# Shaping a minibinder against UbiX

The target is the flavin prenyltransferase UbiX: MRLIVGISGGSCAIYGIGLLKVLKELNIETHLVVTTMGEYVVEHECGFNLEELKKLATYYHDNKNLAAPIASGSFKTDGMVVVPCSMKTLSSIANGYSDNLLTRAADVCIKEGRRVILVPRETPLSAIHLENMLKLVRCGVKVMPASPGFYNQPQTINDLVAFMVGRILDQLDIEHSLYTRWGE

The starting design is a 66-residue minibinder: MTKEELIEFVKKSKSAREAYDRARAEGLSKEVAAIMAFLRLARENAGEVDFALTEDHILQIVELLQ

Predicted structure:
Amino acid sequence: MRLIVGISGGSCAIYGIGLLKVLKELNIETHLVVTTMGEYVVEHECGFNLEELKKLATYYHDNKNLAAPIASGSFKTDGMVVVPCSMKTLSSIANGYSDNLLTRAADVCIKEGRRVILVPRETPLSAIHLENMLKLVRCGVKVMPASPGFYNQPQTINDLVAFMVGRILDQLDIEHSLYTRWGE
Amino acid sequence: MTKEELIEFVKKSKSAREAYDRARAEGLSKEVAAIMAFLRLARENAGEVDFALTEDHILQIVELLQ
């Protein structure tokens, strides 16, 4: 299985780190792309620098490198997750503005009918943000809010991360044991 | 998330109805208002079911709340 993981400048960067760690433990091939703001937010929220992030992925690609394999539909992947997904990145994908590798790879996945999961922070959103989400879901993109509820009553930050990563894995049809599902 | 699960979440949520109605009163489309309601449901009831927004969720919420 081969996945593209994008990290952009949205808050909740810990979910991106958590996903990479779990995918590495599952021995899943990952292609990491990080925006400049994604690097900044990961370091400021989580204390992880780019070199530490690279160690969590199978391959790293510079976001300016439009010659990378993931920029081409001929390089087969099983999908893409952007976690966290900034509203800037979401808007760029929704409107076909593919000026960097992350947004180009998402555009390729949409064109090829591959799974695309965007994990934006749930906040009060403008009408423009909501219209962009509507465009994306009409293209088969899944929009998964990064705002976990209190249903499982998490006891730690690790519980919240396991919950969100587990939901992402469910959308990818990847078996896991990160949490007990309701009614199981 | 099953269709039946979404229907139950929508029926039980006063805040999802309020989010939908407020968005509609502000002149937003029924589809955008359904996204607002879905995001409110995800905030209130996230946990045991996936809250990955799809077009089918929008259509189901519009049908229930319009």
């Amino acid at each position: 299985m081969r996945l593209i993981v994008g990290i952009s400048g949205g808050s909740c960067a810990i979910y991106g780190i958590g996903l990479l760690k779990v995918l590495k433990e599952l021995n899943i091939e990952t292609h990491l792309v990080v925006t400049t703001m994604g690097e900044y937010v990961v370091e400021h929220e989580c204390g992880f620098n780019l070199e530490e992030l690279k160690k969590l992925a199978t391959y790293y690609h510079d976001n300016k490198n439009l010659a990378a394999p993931i920029a081409s539909g001929s390089f087969k992947t099983d999908g893409m997750v952007v976690v966290p997904c900034s509203m800037k990145t979401l808007s760029s994908i929704a409107n076909g503005y593919s000026d960097n590798l992350l947004t180009r790879a998402a555009d390729v996945c949409i064109k090829e009918g591959r799974r695309v999961i965007l994990v934006p922070r749930e906040t009060p959103l403008s009408a423009i943000h909501l219209e962009n989400m509507l465009k994306l879901v009409r293209c088969g993109v899944k929009v998964m809010p990064a705002s976990p509820g209190f249903y499982n009553q998490p006891q730690t930050i690790n519980d919240l991360v396991a919950f969100m990563v587990g939901r992402i894995l469910d959308q990818l049809d990847i078996e896991h044991s990160l949490y007990t599902r309701w009614g199981e | 998330m099953t269709k039946e699960e979404l229907i139950e979440f929508v029926k039980k949520s006063k805040s999802a109805r309020e989010a939908y109605d407020r968005a509609r009163a502000e002149g937003l489309s029924k589809e955008v208002a359904a996204i607002m309601a879905f995001l409110r449901l995800a905030r209130e009831n996230a946990g045991e079911v996936d809250f990955a927004l799809t077009e089918d969720h929008i259509l189901q919420i519009v049908e229930l709340l319009q």

The site on UbiX combines a largely nonpolar helix face (Leu130, Met133, Leu134, Val137) with a neighbouring strand (Lys142, Val143, Met144) and Pro145. Around these lie the more polar Glu122, Arg138, Tyr151, Arg167 and Gln171. The binder lays its third helix against the helical face and runs the following loop along the strand.

All structures and binding outcomes here are computed predictions, not measurements. Each variant is built from, and compared with, the working design, meaning the best one so far. Residues belong to the binder unless marked as the target's.

## Leu39Phe

Replacing Leu39 with Phe leaves predicted binding about the same. From the third helix, the leucine rests against target Pro145, and the ring reaches target Leu125 and Met133 as well. There is evidently room for an aromatic here, but the wider contact brings no clear return, so Leu39 stays.

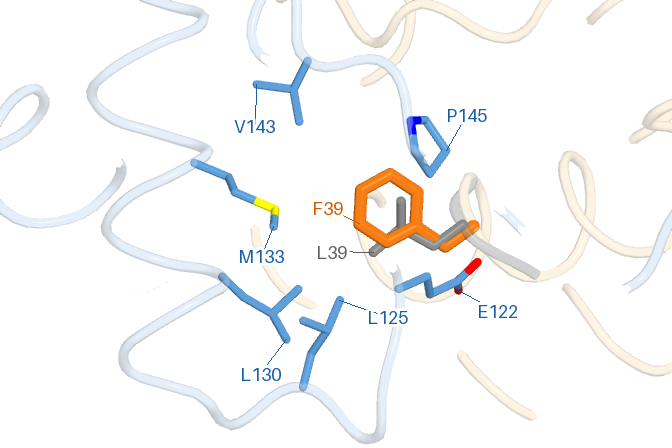
Leu39Phe near target Leu125, Met133 and Pro145, with the old side chain gray, the new one orange and target residues blue. Each close-up shows one of several predicted models, with close polar atoms joined by dashes; the text follows the consensus of the predictions, so the two can differ.

## Met36Trp and Phe51Leu

Together, Met36Trp and Phe51Leu are predicted to impair binding. Trp36 lies against target Leu130 just as the methionine does, so its bulk finds no new partner. In the loop, Phe51 grazes target Val143, Met144 and Pro145, whereas leucine brushes only the proline. Either replacement could be responsible, and neither is kept.

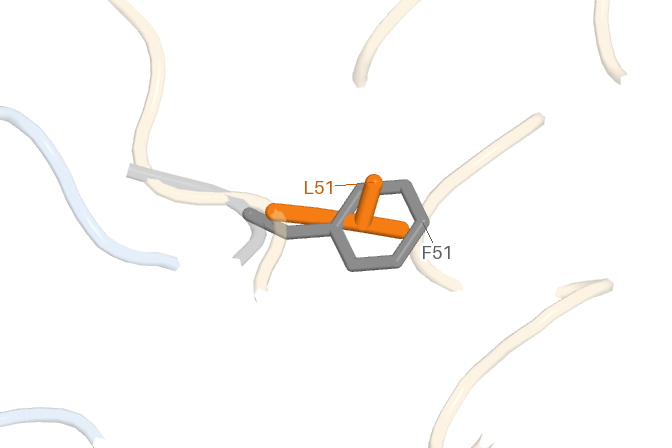
Phe51Leu, with no target residue close enough to be drawn.

## Met36Ala

Met36Ala is expected to enhance affinity. Alanine gives up most of the methionine's contact with target Leu130, but elsewhere Leu28 settles against target Ala127 and Ile58 against target Val137. A small side chain may let the third helix seat more comfortably, which would also fit the poorer showing of the Trp36 variant. This becomes the working design.

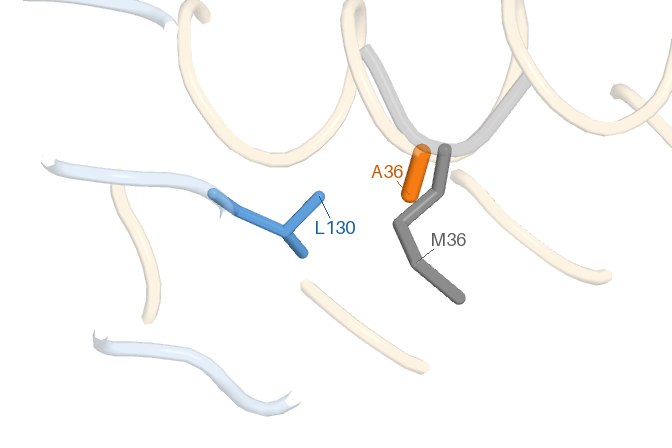
Met36Ala beside target Leu130.

## Ala19Val, Ile35Ala and Arg43Tyr

The combination of Ala19Val, Ile35Ala and Arg43Tyr comes out far behind in the prediction. Position 19, in the second helix, has no lasting target contact either way. Ile35 lies among target Leu130, Met133 and Leu134, and alanine loses all three. Arg43 contacts target Glu122 and hydrogen-bonds to target Tyr151, while tyrosine only skims target Ser147. Ile58 also leaves target Val137. Lost nonpolar packing at 35 is a plausible cause, though not an isolated one, and the variant is dropped.

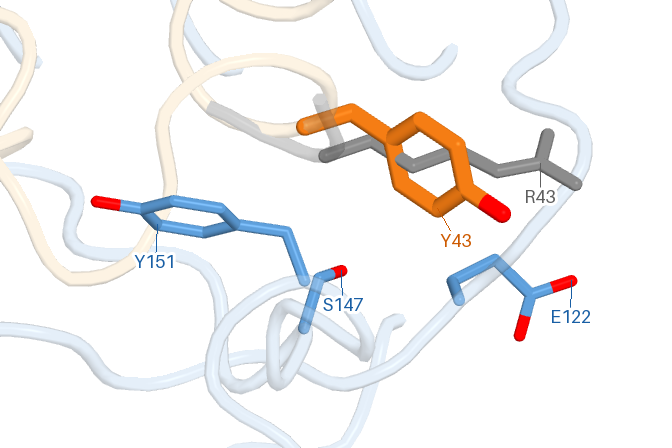
Arg43Tyr with target Glu122, Ser147 and Tyr151.

## Arg43Glu

On its own, Arg43Glu makes little difference to predicted affinity. Glutamate gives up the arginine's contacts with target Glu122 and Tyr151, hydrogen bond included, and finds no steady substitute. Those contacts therefore seem dispensable, which strengthens the suspicion on Ile35Ala in the previous variant. Arg43 is retained.

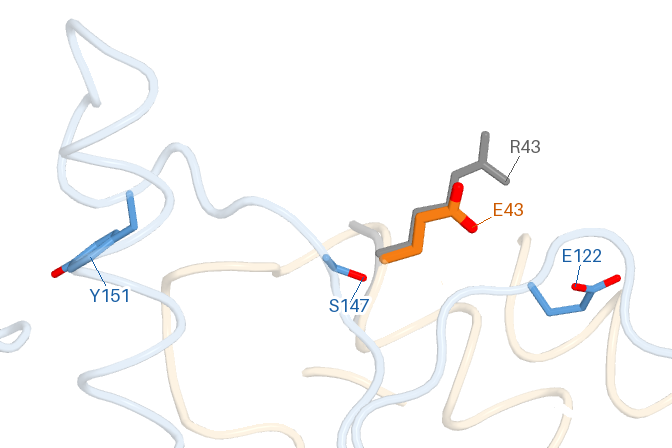
Arg43Glu alongside target Glu122, Ser147 and Tyr151.

## Leu28Tyr

With Leu28Tyr, the design is less likely to bind, by the model. Both side chains reach from a loop to target Ala127, and the variant even gains a hydrogen bond between Glu48 and target Asn152. The contacts do not explain the setback. Leu28 stays.

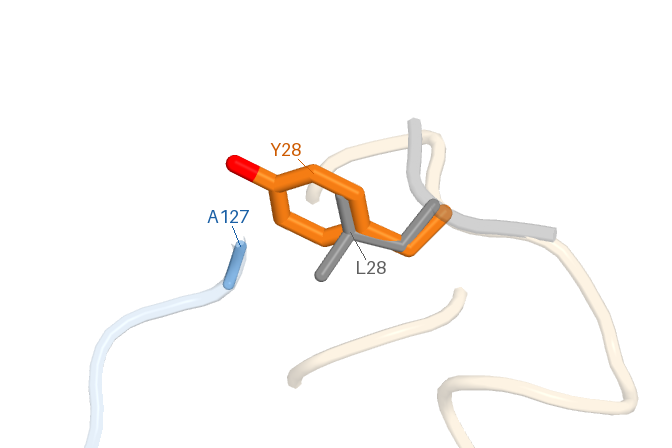
Leu28Tyr next to target Ala127.

## Ile35Tyr, Asp50Thr and Phe51Glu

Ile35Tyr, Asp50Thr and Phe51Glu together are predicted to destabilize the complex severely. No reliable placement of the binder emerges, so only the old contacts can be read: Ile35 on the nonpolar helix face, Asp50 hydrogen-bonded to target Gln171, and Phe51 near the strand. Tyrosine may be too large and polar at 35, or glutamate unwelcome at 51. All three are discarded.

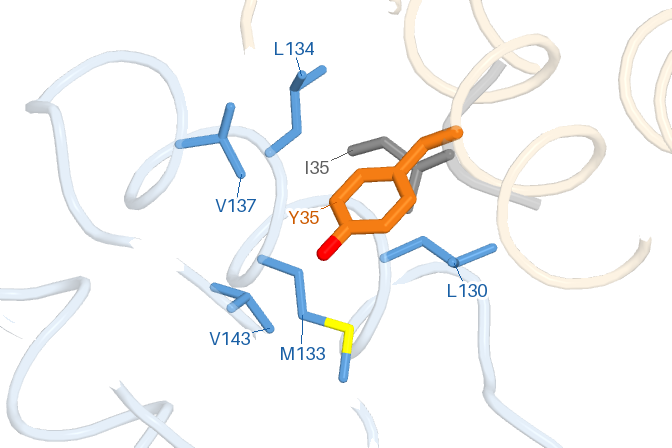
Ile35Tyr with target Leu130, Met133, Leu134, Val137 and Val143.

## Phe51Trp, Ala52Val and Ile58Val

Phe51Trp, Ala52Val and Ile58Val are jointly predicted to improve binding. In the loop, Val52 keeps the alanine's contacts with target Met144 and Gln171 and adds target Lys142. Trp51 touches the target as lightly as Phe51 does. In the fourth helix, Val58 eases off target Val137, and Glu55 now rests against that residue.

Meanwhile, Asp50 trades its hydrogen bond to target Gln171 for a salt bridge with target Arg167, which brings it near the like-charged target Asp170, and Leu39 loosens from target Pro145. A fuller fit at 52 is an appealing explanation, but the credit cannot be divided. All three enter the working design.

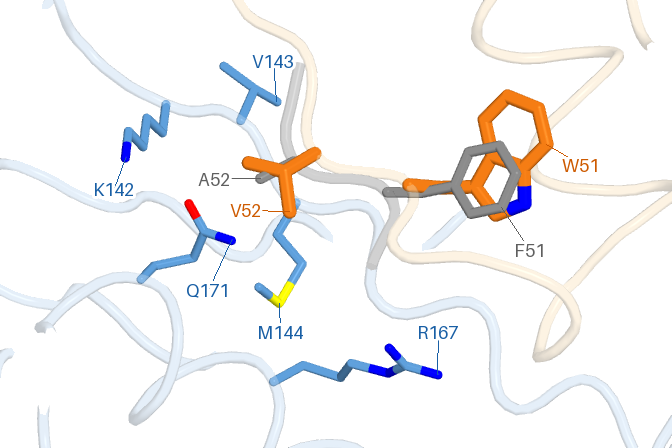
Ala52Val and Phe51Trp with target Lys142, Val143, Met144, Arg167 and Gln171.

## Arg43Glu and His57Val

Arg43Glu paired with His57Val comes out ahead in the prediction. Arg43, by now in a salt bridge with target Glu122, gives way to a glutamate that just grazes target Tyr151. Position 57, in the fourth helix, holds no steady target contact before or after. Phe38 comes to rest on target Pro145, and Asp50 loses both its salt bridge and its closeness to target Asp170.

Since Arg43Glu alone was neutral, His57Val may be acting through the binder's own conformation, but the background has also changed since that test. Both replacements are carried forward.

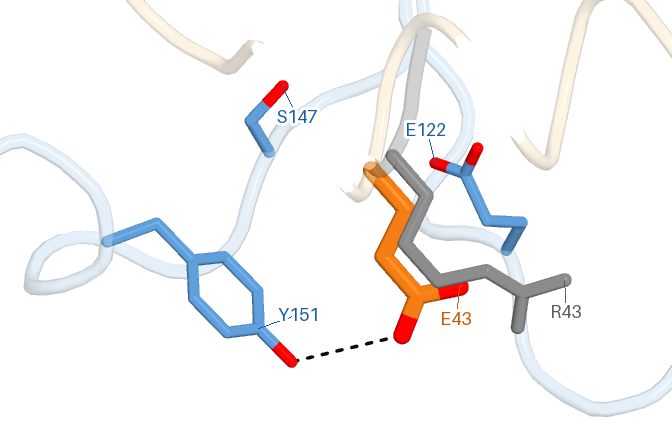
Arg43Glu near target Glu122, Ser147 and Tyr151.

## Asp50Glu and Leu53Met

Predicted binding holds level with Asp50Glu and Leu53Met. Glu50 stays against target Arg167 and hydrogen-bonds to target Gln171, but it also approaches the negative target Asp170. Met53 preserves the leucine's packing on target Val137 and Val143 and its backbone hydrogen bond to the latter, while extending to target Met133. Another flexible nonpolar side chain appears acceptable here, but the working design is unchanged.

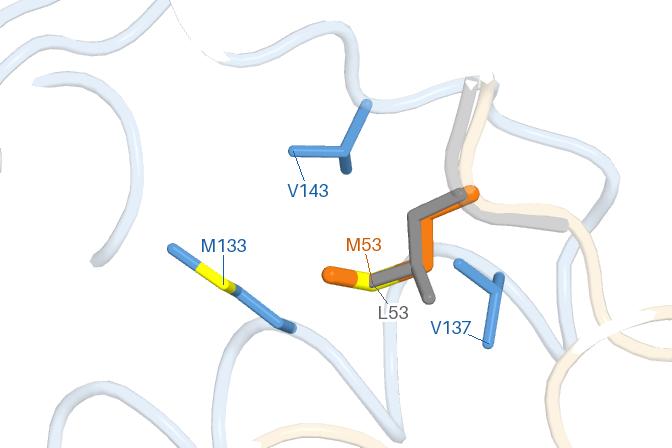
Leu53Met with target Met133, Val137 and Val143.

## Ile35Lys and Leu39Met

Ile35Lys with Leu39Met is expected to reduce affinity sharply, and the model finds no dependable pose. In the working design, Ile35 sits against target Met133 and Leu134, while Leu39 makes only glancing contacts. Burying a charge against nonpolar residues is costly, so lysine is the likelier culprit. Neither replacement is adopted.

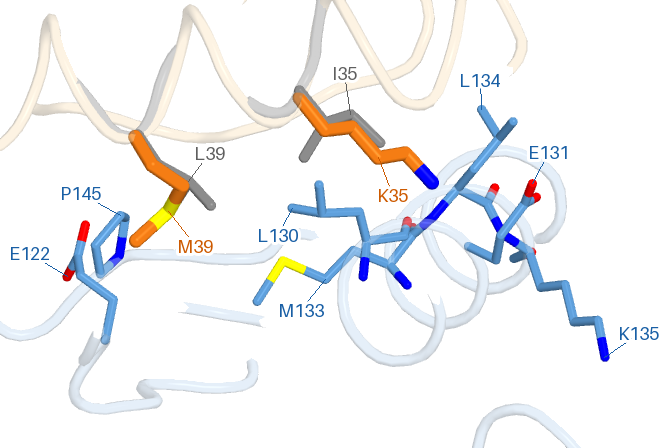
Ile35Lys and Leu39Met, laid onto the earlier design's pose, near target Leu130, Met133, Leu134 and Pro145.

## Ala46Asp

Ala46Asp leaves the predicted stability of the complex essentially unchanged. The loop alanine rests on target Tyr151. Aspartate keeps that contact and adds hydrogen bonds to target Ser147 and the backbone of target Gly149, while Asp50 moves near target Asp170. The new bonds may only repay the cost of stripping water from a carboxylate. Ala46 remains.

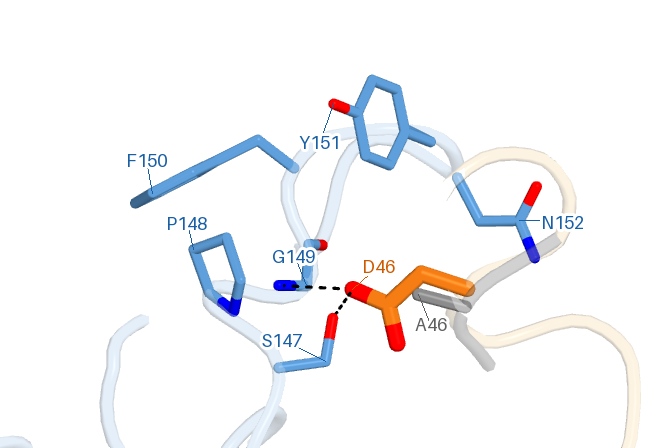
Ala46Asp beside the target loop from Ser147 to Asn152.

## Phe38Thr and Leu39Trp

Phe38Thr and Leu39Trp together are predicted to destabilize the complex. Threonine loses the ring's contact with target Pro145. Trp39 does far more than the leucine, lying against target Leu125, Met133, Val143 and Pro145 and hydrogen-bonding to the backbone of target Glu122. Those gains may not make up for losing Phe38, or the indole may be a strained fit. The pair is set aside.

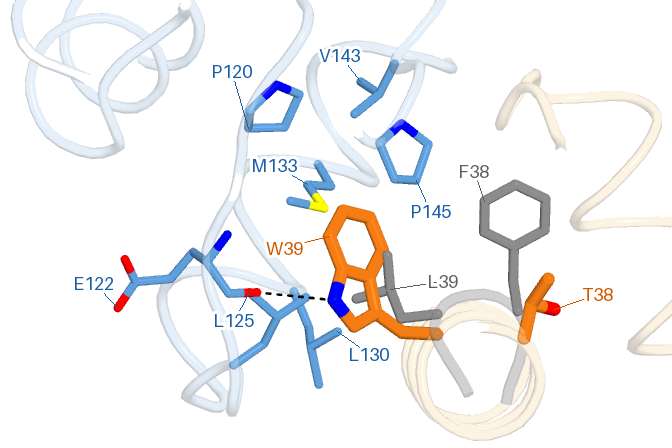
Leu39Trp and Phe38Thr with target Glu122, Leu125, Met133, Val143 and Pro145.

## Ile35Arg, Glu43Gly and Val52Ile

A variant carrying Ile35Arg, Glu43Gly and Val52Ile is far less likely to bind, by the model, and cannot be placed with confidence. Arginine again brings a charge to the position facing target Met133 and Leu134. Glycine could also weaken the third helix, and isoleucine could crowd the space by target Lys142, Met144 and Gln171. The causes cannot be separated, and none of the three is kept.

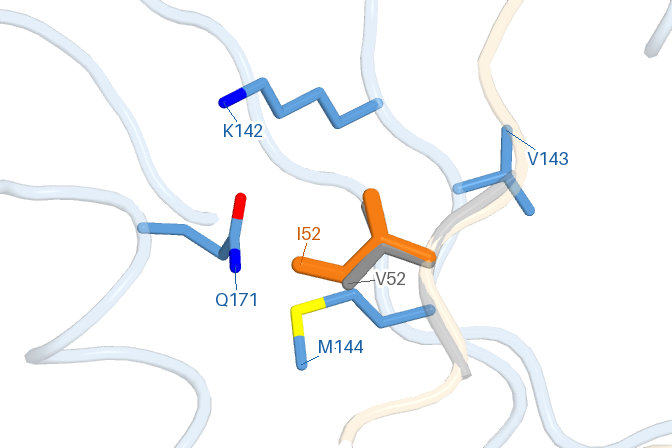
Val52Ile, laid onto the earlier design's pose, with target Lys142, Val143, Met144 and Gln171.

## Glu31Asp, Glu48His and Val52Glu

Glu31Asp, Glu48His and Val52Glu are predicted to impair binding greatly. Asp31 stays on target Leu134 and forms a salt bridge with target Arg138, while His48 loses a faint contact with target Asn152. Glu52 pairs with target Lys142 but abandons target Met144. Glu55 also slips off target Val137, and Asp50 nears target Asp170. The new salt bridges seem a poor exchange for nonpolar packing, and the working design stands.

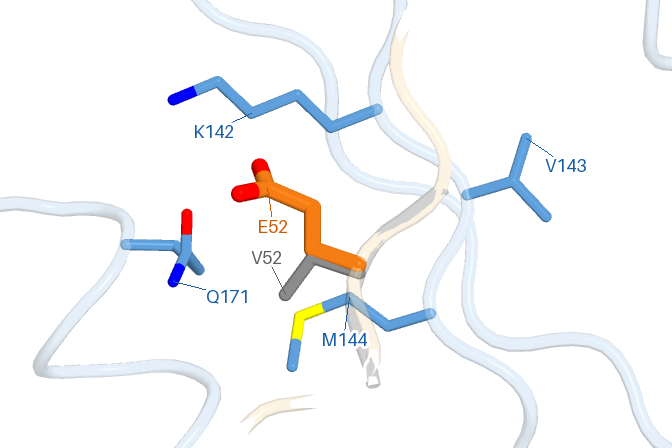
Val52Glu near target Lys142, Val143, Met144 and Gln171.

## Leu53His

Leu53His falls far behind in the prediction, with no trustworthy pose. Leucine fits against target Val137 and Val143 while its backbone hydrogen-bonds to the strand. Given that the methionine variant was tolerated, the trouble is probably histidine's polar, rigid ring, which these valine side chains cannot hydrogen-bond with. Leu53 stays.

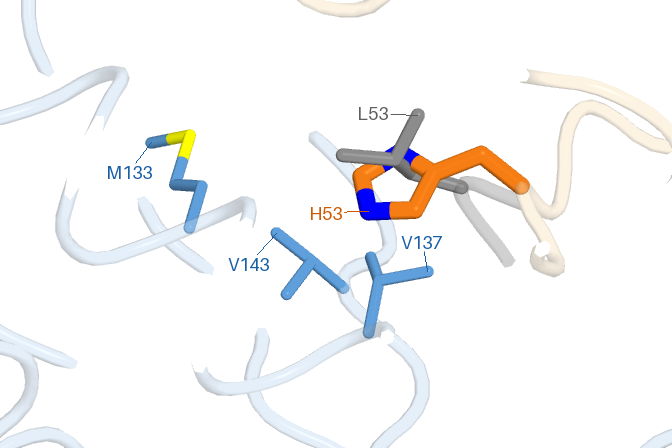
Leu53His with target Met133, Val137 and Val143.

## Phe38Val, Val52Phe and Thr54Val

Phe38Val, Val52Phe and Thr54Val together are expected to reduce affinity steeply, and the binder's placement becomes uncertain. The variant removes the ring that covers target Pro145 and puts a ring where valine fits against target Lys142, Met144 and Gln171. Thr54 only brushes the target, so the other two are the more natural suspects. None is carried forward.

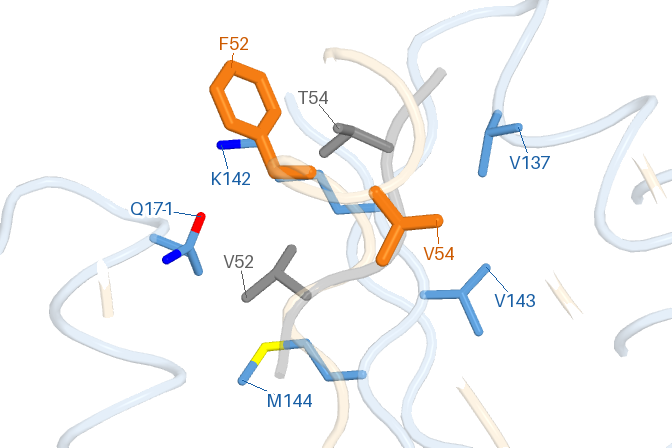
Val52Phe and Thr54Val, laid onto the earlier design's pose, near target Val137, Lys142, Met144 and Gln171.

## Gly47Ser

Gly47Ser has no clear effect on predicted binding. The loop glycine skims target Asn152 and Phe163, whereas serine skims target Phe163 and Arg167, and Ala46 comes away from target Tyr151. These light, peripheral contacts appear to matter little, and Gly47 is retained.

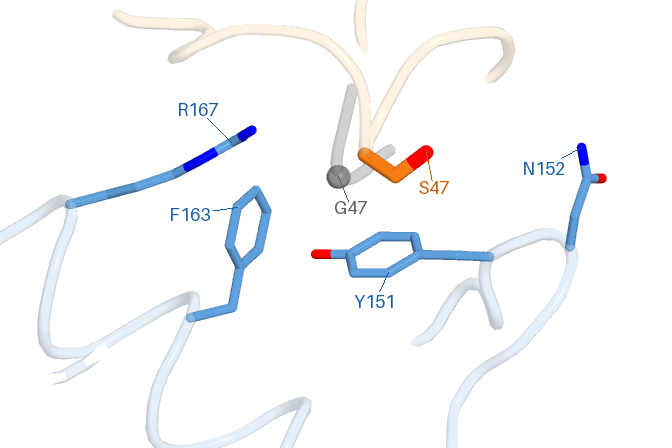
Gly47Ser with target Tyr151, Asn152, Phe163 and Arg167.

## The resulting design

The best design overall is: MTKEELIEFVKKSKSAREAYDRARAEGLSKEVAAIAAFLRLAEENAGEVDWVLTEDVVLQIVELLQ

It carries Met36Ala, Arg43Glu, Phe51Trp, Ala52Val, His57Val and Ile58Val. It comes out far ahead of the start in the prediction, and its interface is modelled with confidence.

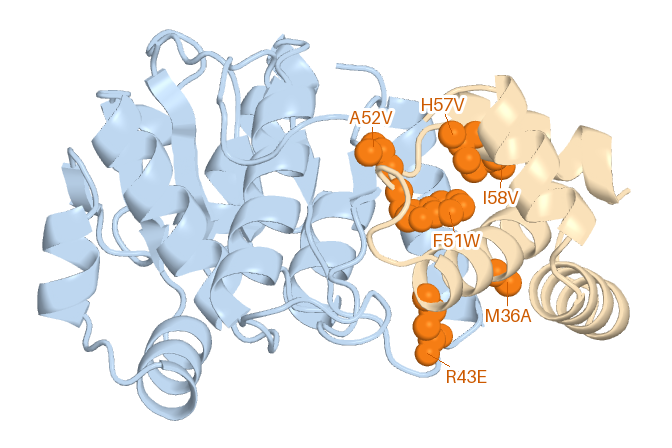
The whole final complex, with the target pale blue, the binder pale orange and the side chains that differ from the start as orange spheres.

## What UbiX wants from a binder

The predictions favor well-fitted nonpolar side chains on the helix face and strand. Position 53 wants leucine, or perhaps methionine, against target Val137 and Val143, with its backbone bonded to the strand. Ile35 covers target Met133 and Leu134, and every variant replacing it fares much worse, although always alongside other replacements. Similarly mixed evidence favors Val52 against target Lys142, Met144 and Gln171, and Phe38 on target Pro145.

Position 36 does best with small alanine, and position 28 prefers leucine to tyrosine at target Ala127. Val32 on target Leu130 and Glu131, Glu31 on target Leu134, and Glu55 on target Val137 and Arg138 round out the helix contacts.

The predictions argue against polar or charged side chains at 35 and 53, and against charge or extra bulk at 52. Positions 43, 46, 47 and 50 look more permissive, but added hydrogen bonds at this rim bring no clear predicted gain, nor does a larger side chain at 39.